The target is the bacterial addiction module toxin RelE.

Target sequence: MKYEIITTNAFKKGLKTAKKRGKDLQKLTGIVETLAQDKQLSAKHKDHALTGNYANTRECHIEPDWLLIYERIEDQLVLILLNTGSHSDLF

Starting nanobody, numbered sequentially along the chain: EVQLVESGGGLVQPGRSLTLSCAASGFTVDNAYLGWYRQAPGKQRELVAAIDYLGTYYADSVKGRFTISRDNAKNSIYLQMNSLRPEDTALYYCARGTKRMQEDAVDVWGQGTQVTVSS

The structures and binding outcomes described here are all computed predictions, with no measurements behind them.

## Design 1: Thr98Leu

Thr98, in the nanobody's CDR3, only grazed target Glu33. The Thr98Leu substitution seemed to hurt predicted binding badly. The variant could not be placed reliably on RelE, and so faint an original contact did not explain the loss.

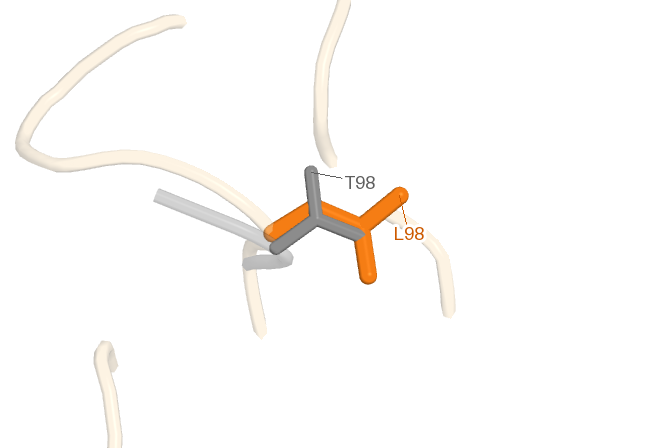
Thr98Leu overlaid on the earlier pose, with the old side chain gray and the new one orange; target residues, blue in other close-ups, are too distant to appear. Each close-up shows one of several predicted models, with close polar atoms joined by dashes; only those that persist from model to model count as bonds in the text.

## Design 2: Leu54Trp/Lys99Thr

Leu54 in CDR2 lay against target Phe11, Leu15, Leu28 and Thr29, a mostly hydrophobic helical surface, while Lys99 in CDR3 met target Gln26. In predicted binding, Leu54Trp/Lys99Thr versus the current lead went heavily to the lead. No dependable pose emerged. Tryptophan may have been too bulky for that surface, but its effect could not be separated from the loss of the lysine.

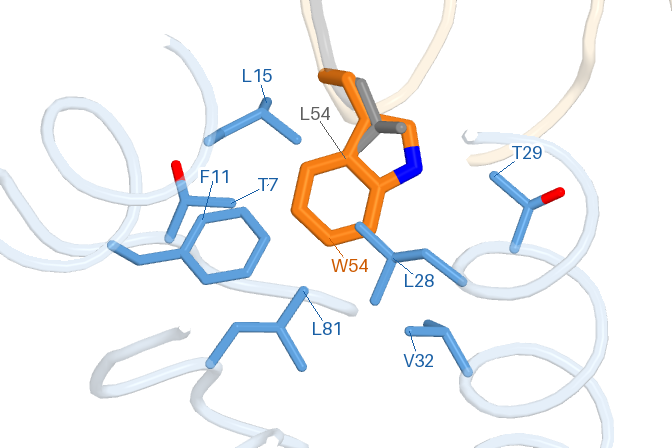
Leu54Trp overlaid on the earlier pose, among target residues including Phe11, Leu15, Leu28 and Thr29.

## Design 3: Thr98Asn

Thr98Asn put an amide where threonine had brushed target Glu33. This binder was predicted to bind more weakly than the current lead. Its placement was uncertain, and the contacts offered no clear reason.

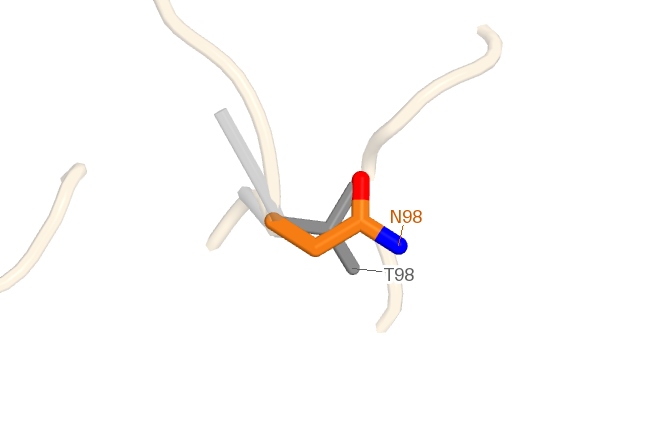
Thr98Asn overlaid on the earlier pose, with no target residue near enough to draw.

## Design 4: Asn31Leu

Asn31 in CDR1 hydrogen-bonded to the backbone of target Tyr3 and Ile5 and rested against Ile5, a strand residue. The Asn31Leu variant was predicted to bind far less strongly than the current lead, and it had no well-defined pose. Leucine is similar in size but has no side-chain hydrogen-bonding groups, so the nanobody probably lost its hold on that backbone.

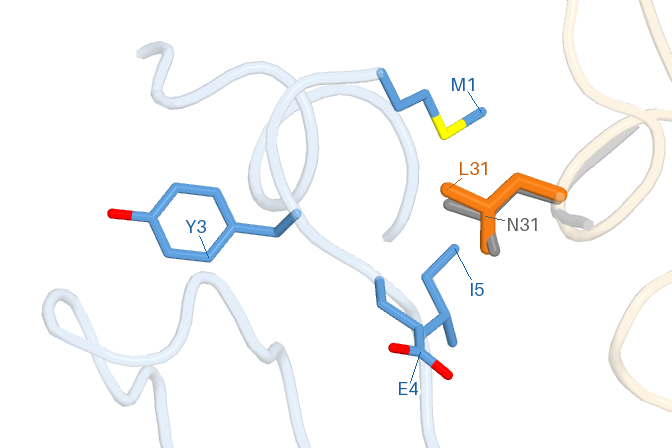
Asn31Leu overlaid on the earlier pose, beside target Met1, Tyr3, Glu4 and Ile5.

## Design 5: Leu54Ile/Gly97Ser

Leu54 sat on the target patch around Phe11 and Leu15, while Gly97 in CDR3 had no consistent partner. The Leu54Ile/Gly97Ser substitutions seemed to help predicted binding greatly, and this design replaced the starting nanobody as the current lead.

The pose shifted. Ile54 touched target Leu15 and Thr29, its backbone hydrogen-bonded to target Lys19, and Ser97 just reached target Met1. Binder Thr28 and Asn31 gained hydrogen bonds to target Glu4 and Thr7, respectively, and binder Tyr33 traded contact with target Thr29 for Met1. Binder Arg100 lost its contact with target Leu25 and its backbone bond to Gln26. Better seating along the target strand may explain the gain, though neither substitution could take sole credit.

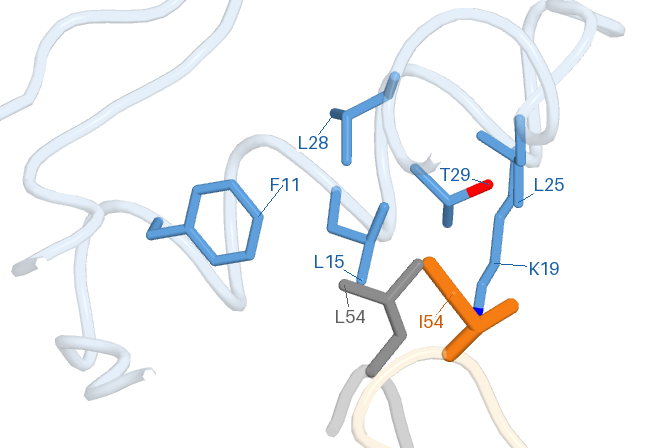
Leu54Ile with target Phe11, Leu15, Lys19, Leu25, Leu28 and Thr29.

## Design 6: Tyr53Val/Thr98Gln

Tyr53 in CDR2 now spanned target Ile5, Thr7, Phe11 and Thr29, while binder Thr98 touched target Met1 and made a backbone hydrogen bond to Gln37. Set against Tyr53Val/Thr98Gln, the current lead had a large predicted advantage. The variant found no convincing pose. Valine was probably too short to bridge strand and helices as the ring had, although the glutamine may also have cost something.

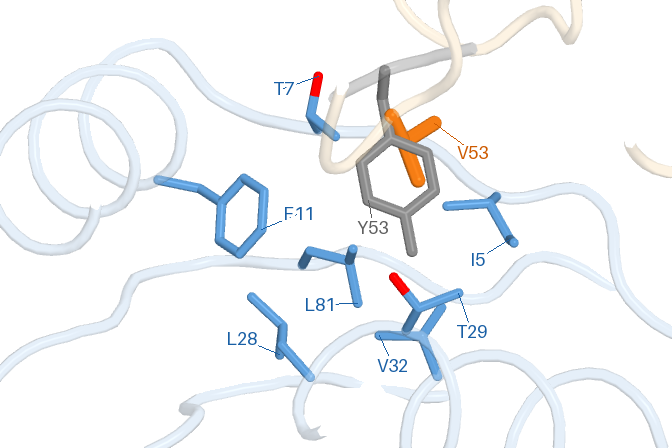
Tyr53Val among target residues including Ile5, Thr7, Phe11 and Thr29.

## Design 7: Tyr53Asn/Thr98Ile

Tyr53Asn/Thr98Ile replaced the same ring over target Ile5 and Phe11, and the same threonine beside target Met1. This binder was expected to bind far more weakly than the current lead. It could not be positioned with confidence. A small amide would plausibly cover those nonpolar residues poorly, but again position 98 changed too.

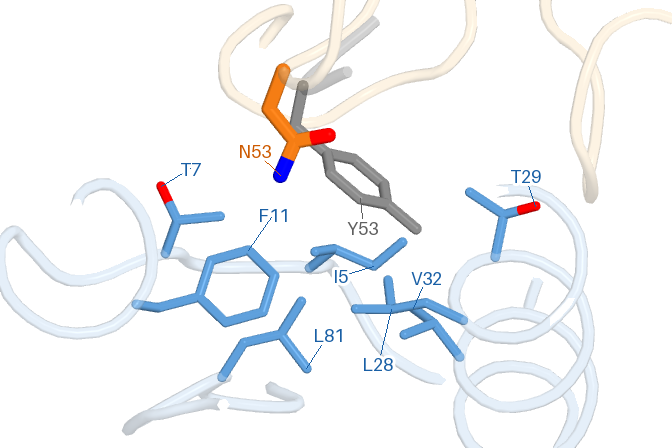
Tyr53Asn overlaid on the earlier pose, near target Ile5, Thr7, Phe11 and Thr29.

## Design 8: Asp30Glu/Ile54Leu

Asp30 in CDR1 had no stable contact, while Ile54 met target Leu15, Thr29 and, through its backbone, Lys19. The Asp30Glu/Ile54Leu variant was computed to bind less strongly than the current lead. Glu30 brushed target Lys12, and Leu54 kept the isoleucine's partners while adding target Leu25. These contacts did not explain the decline: touching more of the target did not ensure a better fit.

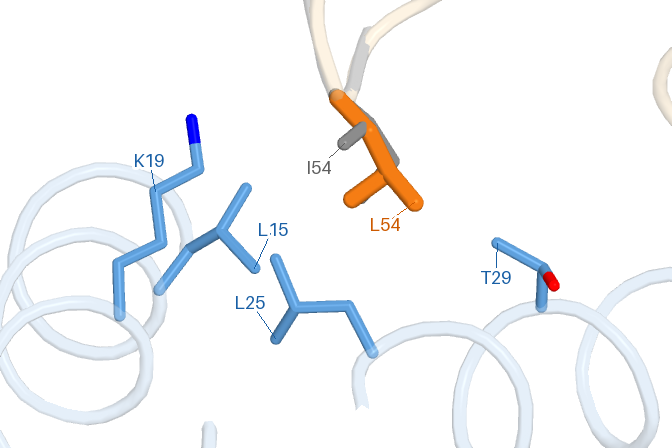
Ile54Leu with target Leu15, Lys19, Leu25 and Thr29.

## Design 9: Lys99Gln/Asp107Tyr

In CDR3, Lys99 lay against target Glu33 and Asp107 skimmed target Met1. The Lys99Gln/Asp107Tyr pair seemed to hurt predicted binding severely, leaving no trustworthy pose. Removing a positive charge beside the glutamate could have been responsible, as could adding a bulky ring at the rim of the interface.

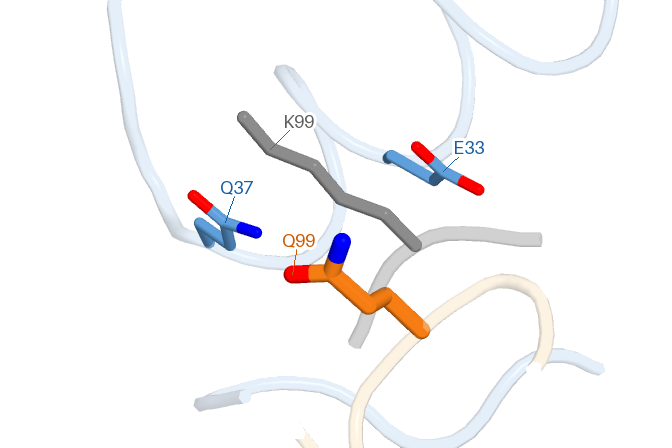
Lys99Gln with target Glu33 and Gln37.

## Design 10: Tyr33Val/Lys99His

Tyr33 in CDR1 contacted target Met1 and Glu33 and hydrogen-bonded to the latter, which binder Lys99 also touched. The predicted comparison of Tyr33Val/Lys99His with the current lead strongly favored the lead. No reliable complex emerged. Valine has no hydroxyl and histidine is mostly uncharged at neutral pH, so the target glutamate probably lost two suitable partners at once.

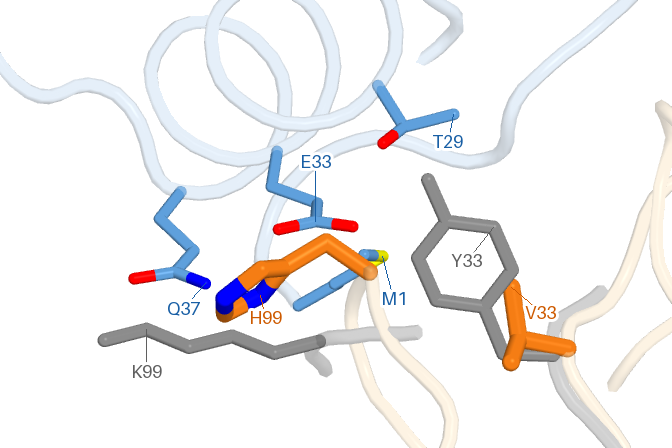
Tyr33Val and Lys99His overlaid on the earlier pose, with target Met1, Thr29, Glu33 and Gln37.

## Design 11: Tyr33Thr/Ser97Trp

Tyr33Thr/Ser97Trp shortened the side chain bonded to target Glu33 and enlarged one that scarcely met target Met1. This binder was predicted to bind much more weakly than the current lead, and its pose was unresolved. Threonine's hydroxyl may have fallen short of the glutamate, or tryptophan may have crowded CDR3.

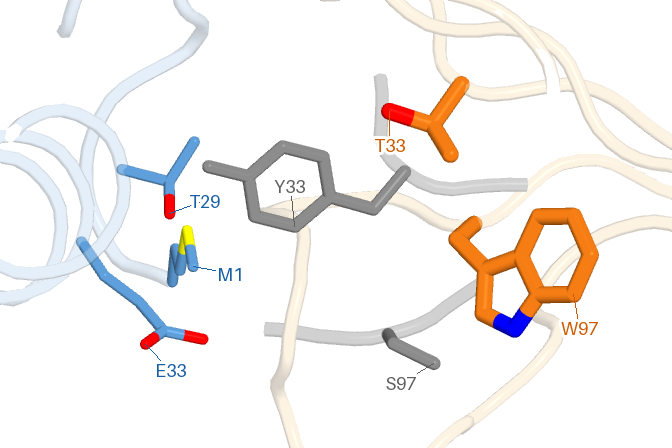
Tyr33Thr and Ser97Trp with target Met1, Thr29 and Glu33.

## Design 12: Tyr53Met/Ile54Tyr

Between them, binder Tyr53 and Ile54 covered target Ile5, Thr7, Phe11, Leu15 and Thr29. The Tyr53Met/Ile54Tyr variant was modelled as binding far less strongly than the current lead. It settled into no clear pose. Both new side chains can make hydrophobic contacts, which suggested that this surface was sensitive to shape as well.

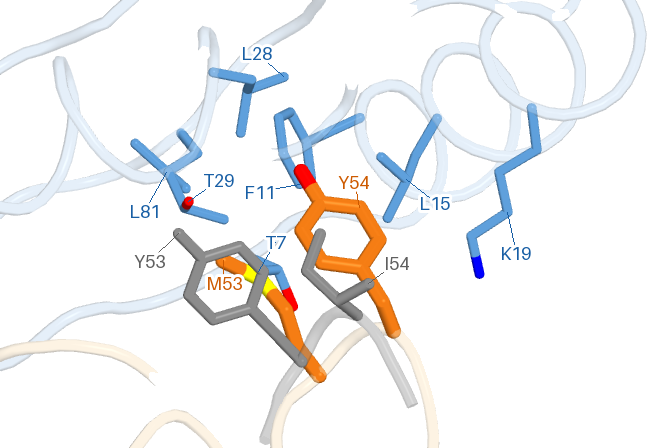
Tyr53Met and Ile54Tyr overlaid on the earlier pose, near target Thr7, Phe11, Leu15, Lys19 and Thr29.

## Design 13: Phe27Leu/Lys99Val

Phe27 in CDR1 made glancing contact with target Glu4, and binder Lys99 rested on target Glu33. The Phe27Leu/Lys99Val substitutions seemed to hurt computed binding greatly.

Both new residues kept those contacts, and binder Asn31 added target Ile6. However, binder Thr98 lost its backbone bond to target Gln37, and binder Arg100 left target Thr29. Valine may have disturbed its CDR3 neighbors as well as removing a charge, while leucine may have supported CDR1 less well.

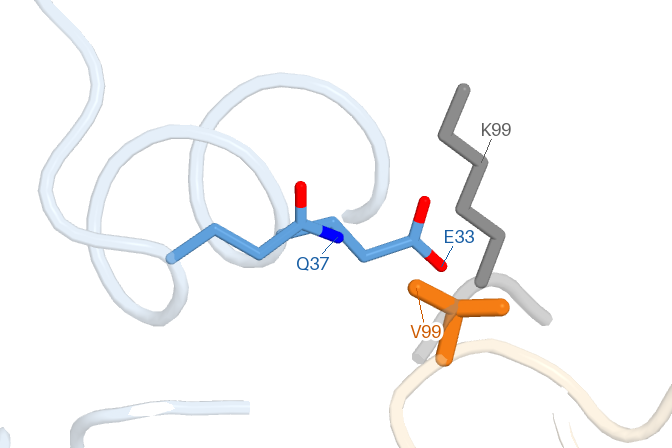
Lys99Val with target Glu33 and Gln37.

## Design 14: Asp30Glu

Binder Asp30, still without a regular target partner, was now changed on its own. Between Asp30Glu and the current lead, the predicted advantage went to the variant, which became the new lead.

Glu30 formed a salt bridge with target Lys12, probably because the extra methylene brought its carboxylate within reach. Design 8 differed from this one only by leucine at 54, which implicated Ile54Leu in that earlier decline.

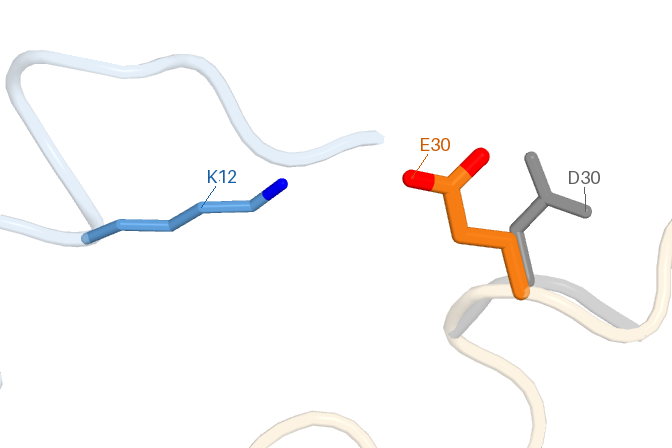
Asp30Glu with target Lys12.

## Design 15: Thr56Ile/Thr98Leu

Thr56Ile/Thr98Leu altered a CDR2 residue with no persistent contact and a CDR3 residue lying against target Met1. This binder was predicted to bind more strongly than the current lead, and both substitutions were carried forward.

Ile56 still had no steady partner, and Leu98 kept the contact with target Met1. Binder Tyr33 lost its own contact with that methionine, and binder Asn31 no longer pressed against target Thr7, although their hydrogen bond remained. Leucine may suit the nonpolar methionine, but the contacts did not clearly explain the gain or assign it to either substitution. Thr98Leu alone had fared badly in design 1, so its effect apparently depended on the pose or the accompanying substitutions.

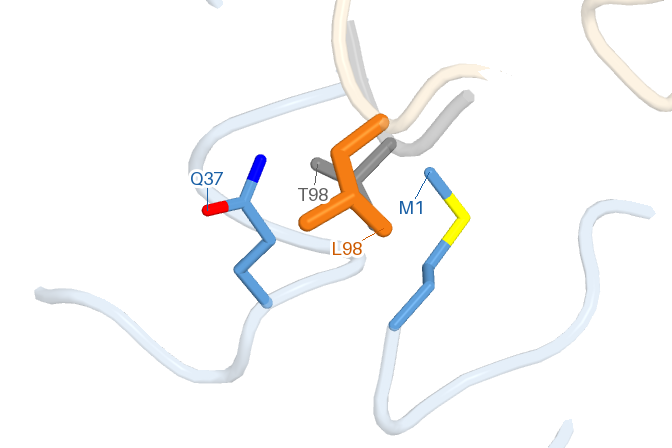
Thr98Leu with target Met1 and Gln37.

## Design 16: Thr28Ser/Tyr33Asn

In CDR1, Thr28 made a backbone hydrogen bond to target Glu4, and Tyr33 lay against target Glu33 and hydrogen-bonded to it. The Thr28Ser/Tyr33Asn variant was expected to bind far less strongly than the current lead.

Ser28 only grazed target Glu4, and Asn33 only grazed target Met1. Binder Tyr53 left target Thr29 and picked up Val32 and Leu81. Losing both polar anchors probably outweighed those new hydrophobic contacts.

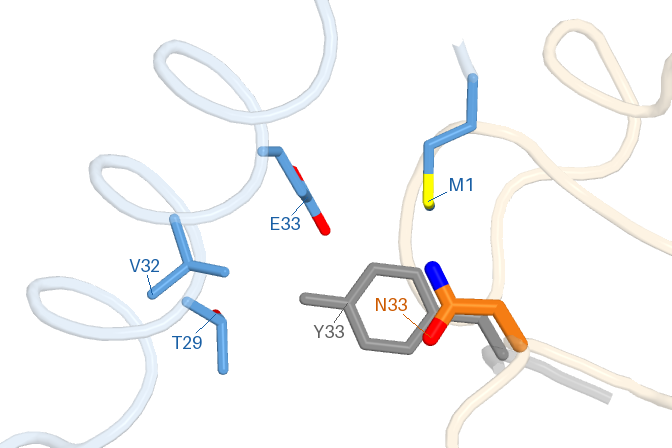
Tyr33Asn with target Met1, Thr29, Val32 and Glu33.

## Design 17: Phe27Lys/Asn31Val

Binder Phe27 lightly touched target Glu4, while binder Asn31 hydrogen-bonded to target Thr7 and the Ile5 backbone. The Phe27Lys/Asn31Val pair seemed to hurt modelled binding badly, and no credible pose resulted. Like leucine before it, valine could not replace the amide's hydrogen bonds, a likely cause, though lysine at 27 may also have unsettled the loop.

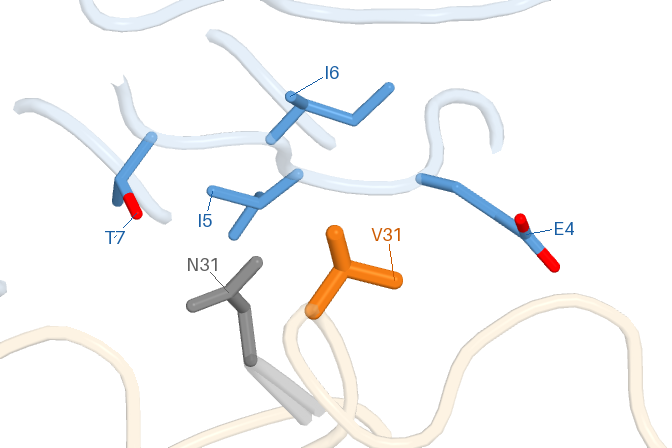
Asn31Val with target Glu4, Ile5, Ile6 and Thr7.

## Design 18: Phe27Arg/Tyr53Arg

Phe27Arg/Tyr53Arg replaced two rings, one just reaching target Glu4 and the other covering target Ile5, Thr7, Phe11 and Thr29. In predicted binding, the current lead came out far ahead. The variant's position was uncertain. Burying a charge on that largely nonpolar patch was probably costly, although the two substitutions were not tested separately.

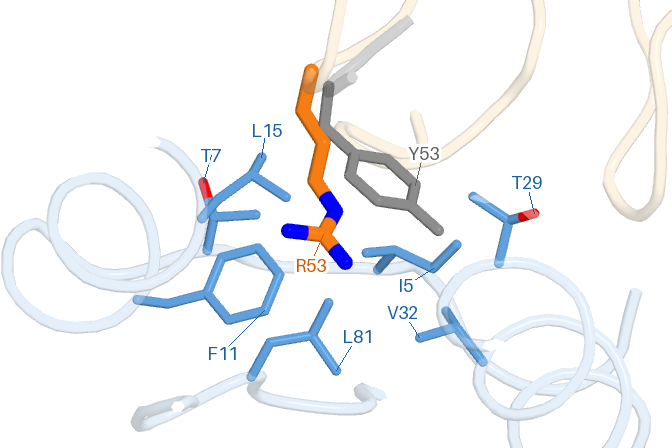
Tyr53Arg overlaid on the earlier pose, among target residues including Ile5, Thr7, Phe11 and Thr29.

## The final design and what the predictions favor

The best of the series was design 15, carrying Asp30Glu/Leu54Ile/Thr56Ile/Gly97Ser/Thr98Leu. It was predicted to bind far more strongly than the starting nanobody, and its interface was modelled with confidence.

Final sequence: EVQLVESGGGLVQPGRSLTLSCAASGFTVENAYLGWYRQAPGKQRELVAAIDYIGIYYADSVKGRFTISRDNAKNSIYLQMNSLRPEDTALYYCARSLKRMQEDAVDVWGQGTQVTVSS

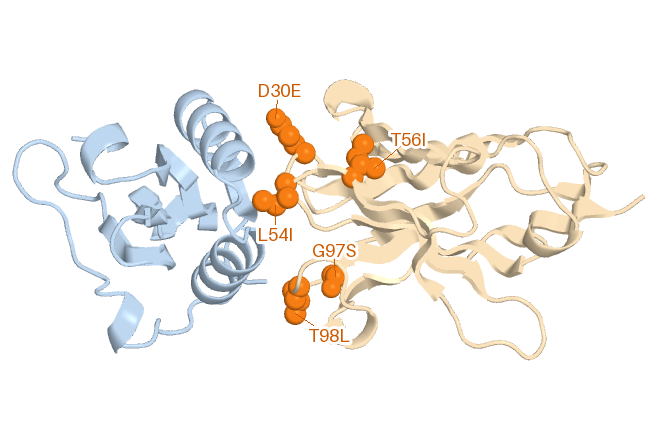
The final complex, with the target pale blue, the binder pale orange and the side chains that differ from the start as orange spheres.

Along RelE's N-terminal strand, the predictions favor hydrogen bonding from CDR1: the Thr28 backbone to target Glu4, and an Asn31 amide to target Thr7 and the Ile5 backbone. At binder position 30, they prefer glutamate to the shorter aspartate for reaching target Lys12.

On the hydrophobic surface between strand and helices, they favor a tyrosine at binder position 53, spanning target Ile5, Thr7, Phe11 and Thr29. At 54, isoleucine is preferred even to leucine, lying against target Leu15 and Thr29 with its backbone bonded to Lys19.

Around target Glu33, they favor keeping the binder's hydrogen-bonding Tyr33, its long, basic Lys99 and the backbone bond from Arg100. Near target Met1, binder Ser97 and Leu98 belong to the best combination, as does the noncontacting Ile56, but none was shown to help alone.

The clearest thing to avoid is a nonpolar replacement for binder Asn31. Designs that replaced Phe27, Tyr33, Tyr53 or Lys99, or put a large aromatic at 54 or 97, also had much weaker predicted binding, although that evidence came entirely from paired substitutions.